# Minibinder mutations against a bacterial barstar-domain protein

This site posed the problem of covering acidic side chains and exposed aromatic rings with a single binding surface. Carboxylates are costly to take out of water without hydrogen-bond donors or positive charges to meet them, whereas rings call for close packing. The target was a bacterial barstar (barnase inhibitor) domain-containing protein, and the binder was a helical minibinder of 82 residues. All structures and binding outcomes here were computed, and none was measured.

Target sequence: MTQNNFPERTLTIDGTRIQSIESFYAEINRVFMAKEDWKLGVSLDALDDMLYGGYGAAQGNAPVKLLWLNAEHSRTKLGIAATRAHYLDKLARPETFNHQHWLGVLHALEAGDGPTYFEQICQVFASHPRFTLELA

Starting design: MTKKEVLQKIAEIYRGEQPSREQREELKRLVDEAMRGDRDAARAVFKANGIKIETLADKGRAGHRLQRWLEASPEEAEKMRQ

Structure prediction before any mutation:
């Protein structure tokens, strides 16, 4: 019916607060889930679900710009070393996590064919047109 | 579908890779149905499939609701059914 564009909302996360995968989700929870009585799980699937389902500060239909300040710091901290450690942690618990899957993504990372965790976060946001991730 | 079958379908989603959009919607419906059933049965199915309660929120909001339900006191869990 209407082509009404709601005004873009800007949310800001601070890359200097993001030293690890865990602290990335702490920053996401601080910004997006402040008014909720629960917190996102520490995973890309949970992030994807928030952006898809539109809860917390992601509610509504307005376009959202997420301004990632000091993103180069975060890119370094969530780079190959952090991603490798993340995959190794999954591989250490085969009774809980699909061993062949995590072995495959580790091999791709080591071969230079797989994305870092930082890049995977960017890919999640890129898959949701309502959300624009701006690296600053 | 039986309550056991509901729980088994949830477990299949958790053992899979990244769930599709369709699986995320199905998970919402499955969790609603599971929460009308027996919490001990849910714990047993998840244990049998190697799914730890603390990881349920990894699949988003529906998983968080299921985790809360399983971690709640009996009184609070009953309120969630109503």
């Amino acid at each position: 019916m209407t082509q009404n564009n709601f005004p873009e909302r800007t949310l800001t996360i601070d890359g200097t607060r993001i030293q690890s995968i865990e602290s990335f989700y702490a920053e996401i929870n601080r910004v997006f889930m402040a008014k909720e009585d629960w917190k996102l799980g520490v995973s890309l699937d949970a992030l994807d679900d928030m952006l898809y389902g539109g809860y917390g500060a992601a509610q509504g239909n307005a376009p959202v710009k997420l301004l990632w300040l000091n993103a180069e710091h975060s890119r370094t901290k969530l780079g190959i070393a952090a991603t490798r450690a993340h995959y190794l942690d999954k591989l250490a618990r085969p009774e809980t996590f699909n061993h062949q899957h995590w072995l495959g993504v580790l091999h791709a990372l080591e071969a230079g064919d797989g994305p870092t965790y930082f890049e995977q976060i960017c890919q999640v946001f890129a898959s949701h047109p309502r959300f624009t991730l701006e690296l600053a | 579908m039986t309550k056991k079958e509901v729980l088994q379908k949830i477990a299949e989603i958790y053992r899979g890779e990244q769930p599709s959009r369709e699986q995320r919607e199905e998970l919402k419906r499955l969790v609603d149905e599971a929460m009308r059933g027996d919490r001990d049965a849910a714990r047993a199915v998840f244990k049998a499939n190697g799914i730890k309660i603390e990881t349920l929120a990894d699949k988003g909001r529906a998983g968080h609701r299921l985790q809360r339900w399983l971690e709640a006191s009996p009184e609070e869990a009953e309120k969630m059914r109503q």

At the start, binder Arg24 and Lys59 formed salt bridges with target Asp48 and Asp45, respectively. Binder Arg21 lay against target Tyr52, and binder Arg61 and His64 against target Trp38. Each mutant was made from, and compared with, the working design, meaning the best sequence up to that point.

1. Arginine 15 to serine and histidine 64 to arginine were together expected to hurt, and the starting design stayed. Binder His64 had rested against target Trp38, while binder Arg15 had only grazed target Asn98. The mutant could not be placed reliably on the target, so its contacts were unknown. Losing the contact between the histidine and tryptophan rings was one possible cause.

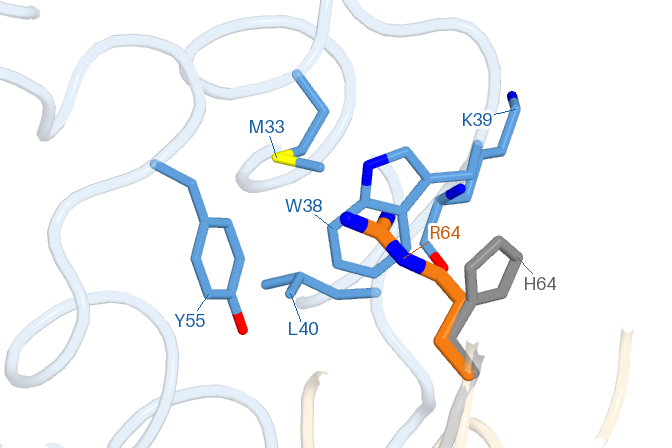
Histidine 64 to arginine, laid onto the earlier pose, with the old side chain in gray, the new one in orange and target residues including Trp38 and Tyr55 in blue. Only one of the repeated predictions is pictured each time, with dashes for its possible hydrogen bonds; only those that persist from model to model count as bonds in the text.

2. With glutamine 18 to tyrosine and glutamate 25 to tyrosine, the modelled interface deteriorated, and neither was kept. Binder Gln18 had touched target Asp45, and binder Glu25 had hydrogen-bonded to target Tyr52. No trustworthy arrangement of the complex emerged. The bulky rings may have fitted poorly where flexible polar side chains had been.

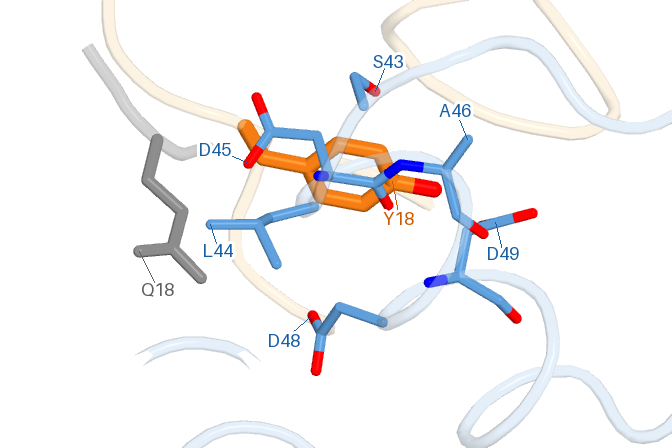
Glutamine 18 to tyrosine, laid onto the earlier pose, near target Leu44, Asp45 and Asp48.

3. Tyrosine 14 to histidine and arginine 24 to histidine improved the modelled interface greatly, and both entered the working design. In the binder's second helix, Arg24 had paired with target Asp48 and bonded to the backbone of target Asp45. His24 instead hydrogen-bonded to Asp48 and lay against target Asp49 and Tyr52, suggesting that a compact polar ring suited this spot. Binder Gln18 gained a backbone bond to Asp45, while binder Glu17 lost its bond to target His101 and came near Asp45. Position 14 had no steady contact before or after, although its share of the gain was not isolated.

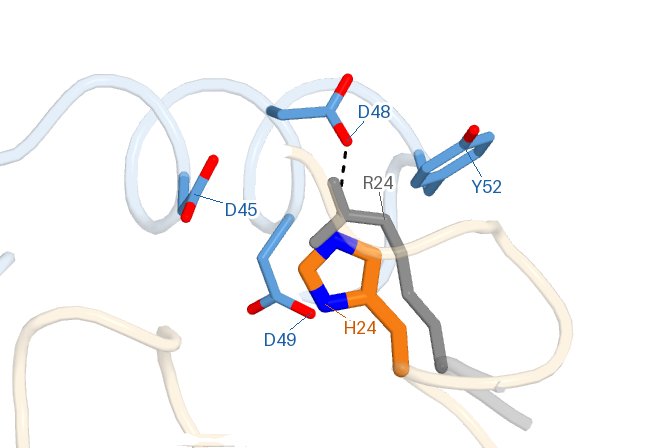
Arginine 24 to histidine among target Asp45, Asp48, Asp49 and Tyr52.

4. Arginine 15 to leucine, lysine 59 to glycine and arginine 61 to glutamate were expected to hurt badly and were dropped. Binder Gly59 lost the salt bridge to target Asp45, and binder Leu15 lost a hydrogen bond to the backbone of target Glu95. Binder Glu61 kept the packing against target Trp38 and Tyr55 and the backbone bond to target Asp49. Removing positive charges while adding a negative one probably suited this acidic surface poorly.

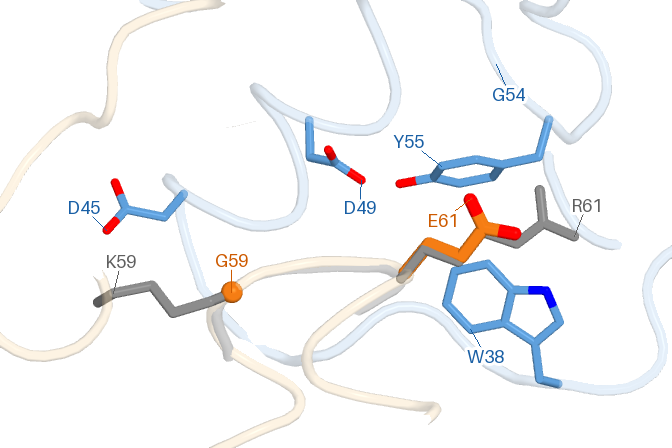
Arginine 61 to glutamate and lysine 59 to glycine, with target Trp38, Asp45, Asp49 and Tyr55.

5. After arginine 15 to phenylalanine, glutamate 17 to aspartate and arginine 61 to alanine, the modelled interface deteriorated, so the working design stood. Binder Phe15 lacked arginine's bond to target Glu95, and the hydrogen bond from binder position 17 moved from target Trp102 to His101. Binder Ala61 kept the same partners, though a methyl group offers less surface. Any of these could have contributed.

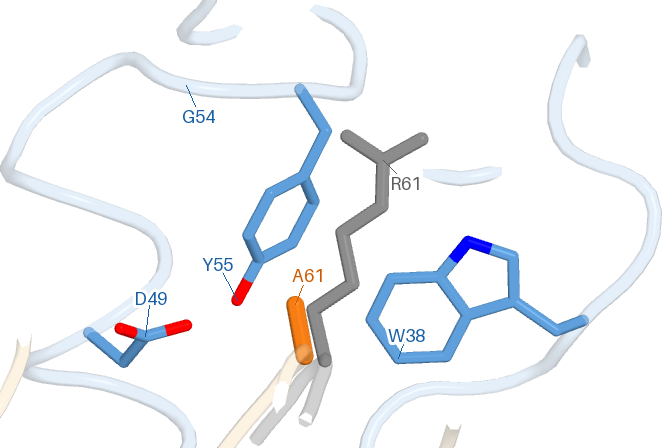
Arginine 61 to alanine beside target Trp38, Asp49 and Tyr55.

6. Glycine 16 to threonine and threonine 55 to glutamate were expected to help, and both were carried forward. In the binder's fourth helix, Thr55 had lacked a steady partner, but the longer, charged Glu55 formed a salt bridge with target Arg93. The backbone of binder Gly50 also gained a bond to Arg93, while position 16 still only brushed target Asp45. Engaging this basic loop residue was the likelier source of the gain.

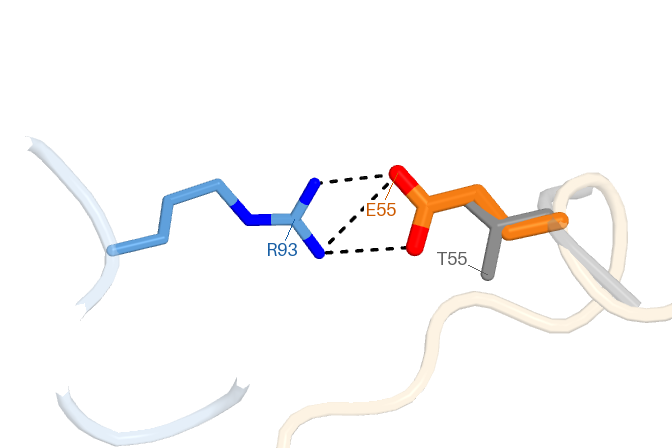
Threonine 55 to glutamate with target Arg93.

7. With glutamate 17 to aspartate, proline 19 to leucine and arginine 61 to tyrosine, the modelled interface improved, and this mutant became the working design. Binder Leu19 kept proline's contact with target Asp45 and added a backbone hydrogen bond to it, plausibly because leucine has the amide hydrogen that proline lacks. Binder Asp17 bonded to target His101, and binder Asp58 gained a bond to the backbone of target Val42. Binder Tyr61 preserved arginine's contacts. No single mutation could be credited.

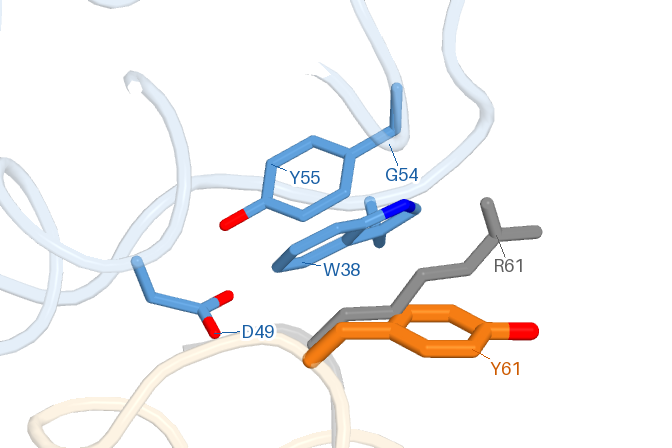
Arginine 61 to tyrosine beside target Trp38, Asp49 and Tyr55.

8. Arginine 15 to leucine and isoleucine 51 to tyrosine made the modelled interface deteriorate sharply, and both were discarded. Binder Arg15 had skimmed the target loop from Glu95 to Asn98, and leucine skimmed less of it. Binder Tyr51 lost a faint contact with target Thr96, and binder Asp17 lost its bond to target His101. These modest changes did not fully explain so large a decline.

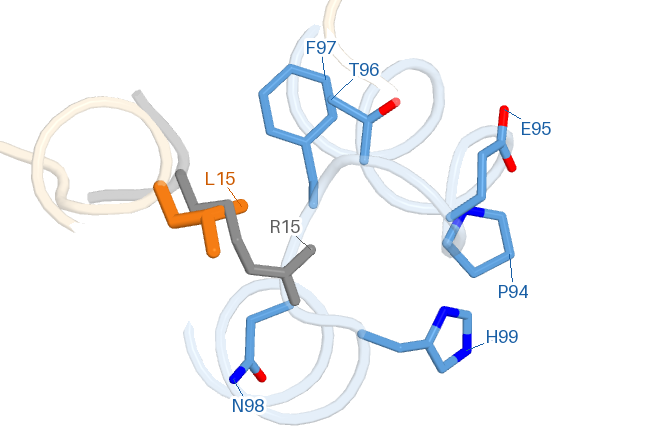
Arginine 15 to leucine along target residues Pro94 to His99.

9. Aspartate 17 to isoleucine, glycine 50 to tyrosine and alanine 57 to glutamate were expected to hurt and were left behind. Binder Ile17 still lay against target His101 and Trp102, without the hydrogen bond. Binder Tyr50 touched target Glu95 but lost the backbone bond to target Arg93, perhaps because the binder's loop favored glycine's flexibility. Binder Glu57 settled against target Gly41, while its neighbor Asp58 lost the bond to target Val42.

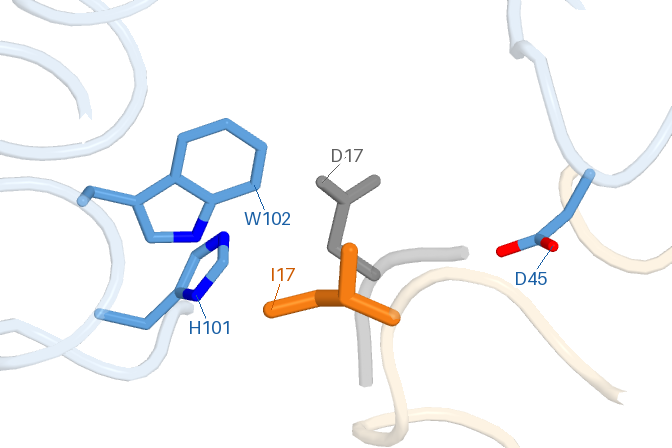
Aspartate 17 to isoleucine with target Asp45, His101 and Trp102.

10. Glutamine 18 to asparagine and tyrosine 61 to arginine left the modelled interface about level, and were not adopted. Both positions kept their backbone bonds, to target Asp45 and Asp49 respectively, and arginine still covered target Trp38 and Tyr55. Binder Arg15 and Thr16 gained contacts with target Asn98, as binder Asp17 stopped packing against target His101. Tyrosine therefore seemed dispensable at position 61.

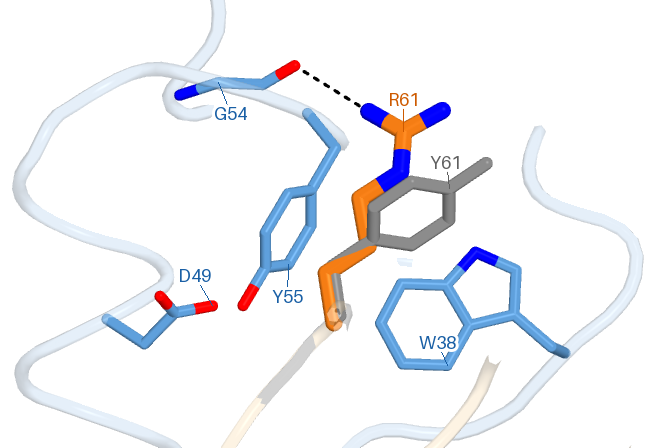
Tyrosine 61 to arginine beside target Trp38, Asp49 and Tyr55.

11. Glutamine 18 to methionine, glutamate 55 to leucine and aspartate 58 to glutamate were expected neither to help nor to hurt, so the working design remained. The binder lost its salt bridge to target Arg93 and its bond to target Val42, but kept the backbone bonds at positions 18 and 58. New packing between binder Met18 and target Leu44 may have offset the losses.

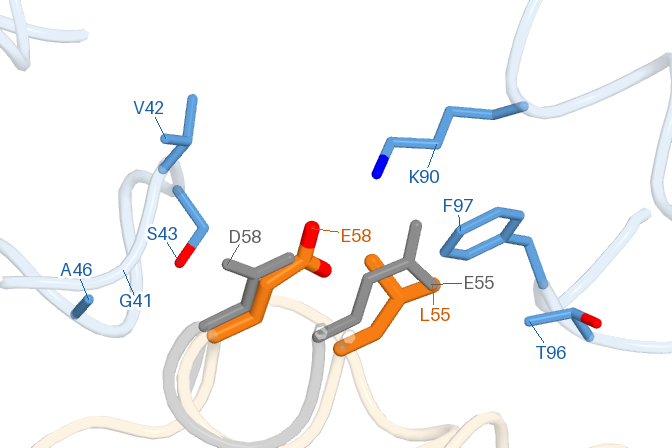
Aspartate 58 to glutamate and glutamate 55 to leucine, with target Val42, Ser43, Thr96 and Phe97.

12. With aspartate 17 to glutamate and tyrosine 61 to isoleucine, the modelled interface held steady, and neither was retained. Binder Glu17 stayed against target His101 and Trp102 but lost the hydrogen bond to the histidine. Binder Ile61 reproduced tyrosine's contacts, suggesting that an aliphatic side chain could also cover target Trp38 and Tyr55.

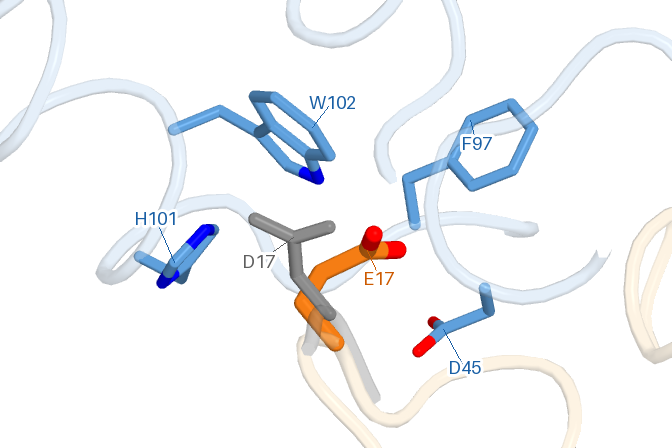
Aspartate 17 to glutamate near target Asp45, Phe97, His101 and Trp102.

13. Aspartate 17 to threonine and isoleucine 51 to glutamine were expected to make little difference and were set aside. Binder Thr17 touched target Trp102 but gave up target His101. It also removed a negative charge from beside target Asp45, which may have compensated. Binder position 51 stayed at the fringe, near target Thr96.

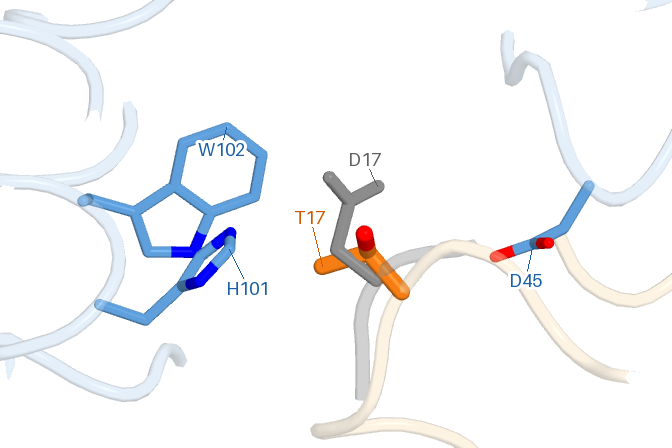
Aspartate 17 to threonine with target Asp45, His101 and Trp102.

14. Arginine 21 to phenylalanine and lysine 52 to tyrosine left the modelled interface much as it was, and the working design stood. Binder Phe21 lay against target Tyr52, as arginine had. The tyrosine at binder position 52 kept contact with target Arg93 while removing a like-charge pairing, so that repulsion probably cost little.

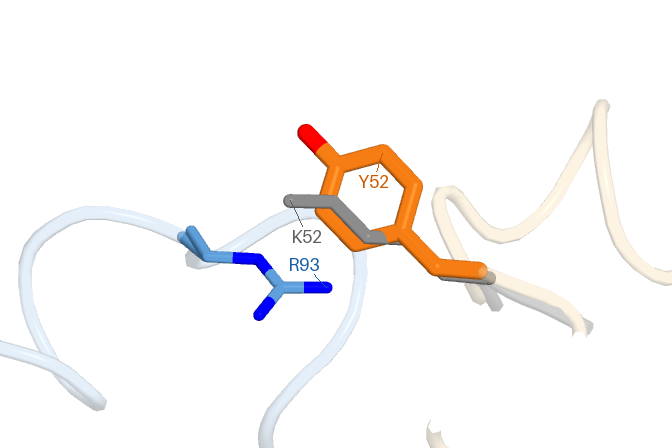
Binder lysine 52 to tyrosine beside target Arg93.

15. After leucine 19 to proline and aspartate 58 to glycine, the modelled interface deteriorated, and the pair was rejected. Proline removed the binder's backbone bond to target Asp45, reversing a gain seen in mutant 7. Binder Gly58 kept its backbone bonds but lost the packing against target Ser43 and the bond to target Val42. Either mutation could have been responsible.

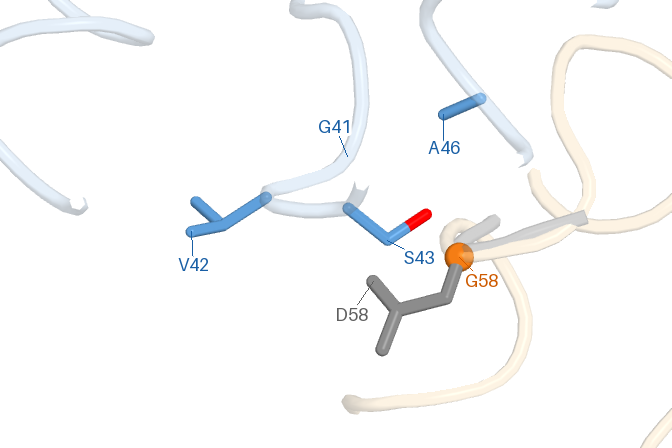
Aspartate 58 to glycine with target Gly41, Val42, Ser43 and Ala46.

16. Arginine 21 to valine and aspartate 58 to phenylalanine were expected to be roughly neutral, and were not kept. Binder Val21 still reached target Tyr52. Binder Phe58 replaced the hydrogen bond to target Val42 with packing and retained its backbone bonds to target Ser43 and Ala46, suggesting that the carboxylate was optional. Contacts at binder positions 15 to 17 shifted as in mutant 10.

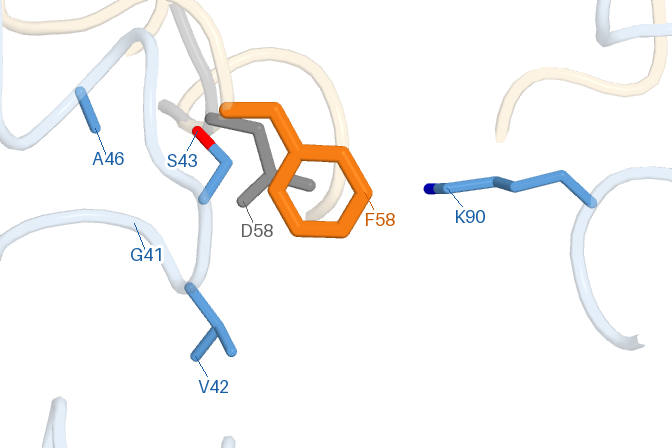
Aspartate 58 to phenylalanine near target Val42, Ser43, Ala46 and Lys90.

17. With lysine 28 to glutamate, glutamate 55 to methionine and aspartate 58 to histidine, the modelled interface neither improved nor deteriorated, so nothing was carried forward. Binder Met55 exchanged the salt bridge to target Arg93 for contact with target Phe97, and binder His58 lay along target Gly41 to Ser43. Binder position 28 lost only a glancing contact with target Asp49. The new packing may have balanced the polar losses.

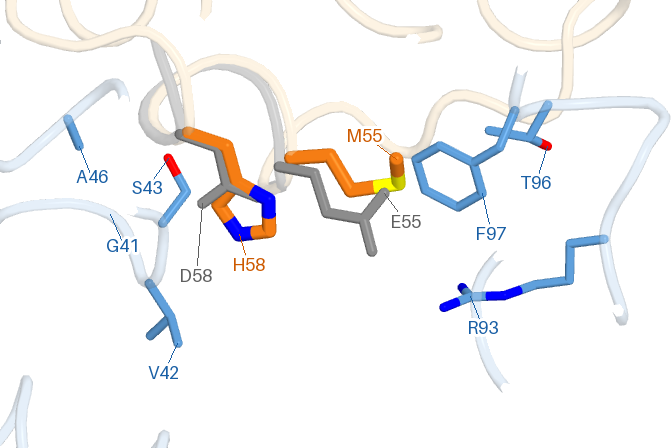
Aspartate 58 to histidine and glutamate 55 to methionine, with target Val42, Ser43, Arg93 and Phe97.

18. Arginine 21 to methionine and glycine 50 to asparagine were expected to hurt, and both were dropped. The contacts did not explain this, since binder Met21 still met target Tyr52 and binder Asn50 kept the backbone bonds to target Arg93 and Thr96. Position 21 had tolerated other nonpolar residues, which tentatively pointed to the loss of glycine.

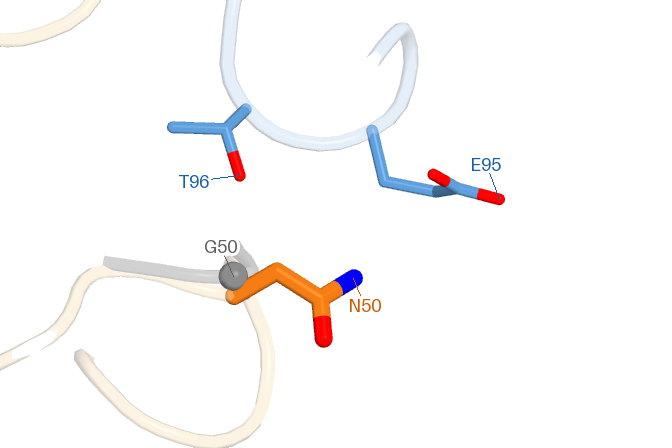
Glycine 50 to asparagine beside target Glu95 and Thr96.

19. Histidine 14 to threonine and glycine 60 to histidine made the modelled interface deteriorate severely, and the working design stayed. Binder His14 had lightly touched target Thr96 and Phe97, and binder Gly60 had sat close to target Ala46, Asp49 and Tyr55. The mutant had no dependable placement on the target. A ring at position 60 may have crowded the target or distorted the binder's loop.

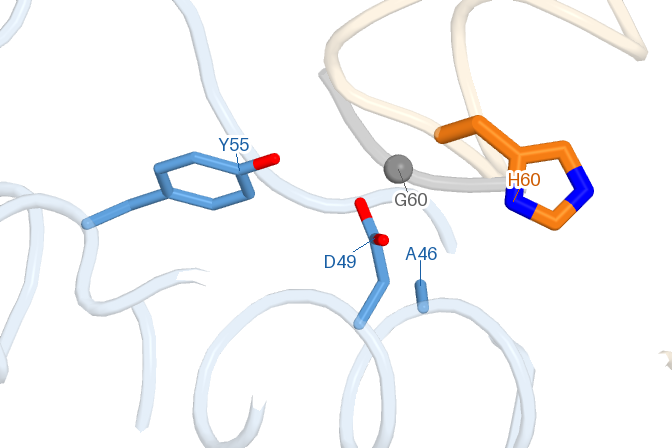
Glycine 60 to histidine with target Ala46, Asp49 and Tyr55.

The best design overall was mutant 7, whose interface was modelled with confidence and greatly improved over the start. It carried His14 and His24 from mutant 3, Thr16 and Glu55 from mutant 6, and its own Asp17, Leu19 and Tyr61.

Final design: MTKKEVLQKIAEIHRTDQLSREQHEELKRLVDEAMRGDRDAARAVFKANGIKIEELADKGYAGHRLQRWLEASPEEAEKMRQ

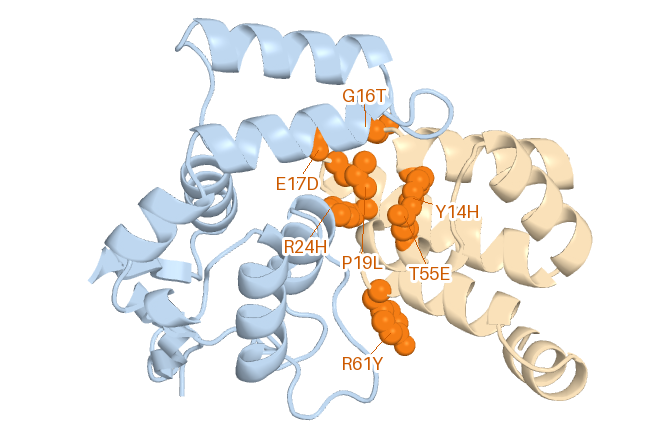
The whole final complex, with the target in pale blue, the binder in pale orange and side chains that differ from the start as orange spheres.

At the target's acidic helix, the predictions favored histidine at binder position 24 for target Asp48, with lysine at 59 and a free backbone amide at 19 for target Asp45. Binder positions 18, 58 and 61 supplied backbone hydrogen bonds and accepted varied side chains. Glutamate, phenylalanine or histidine could stand in for aspartate at 58, and tyrosine, arginine or isoleucine at 61 could cover target Trp38 and Tyr55. Toward the edges, the favored designs had a polar residue at 17 beside target Trp102 and a side chain at 21 that reached target Tyr52. Glutamate at 55 paired with target Arg93, though leucine and methionine were tolerated there.

The predictions disfavored mutants that replaced binder Arg15, Gly50 or Gly60, restored proline at 19, or stripped positive charge from the face meeting the target's aspartates. Mutants that lost binder Glu25 or His64 were also expected to hurt. Because every mutation came with at least one other, these cautions applied most firmly to the combinations tried.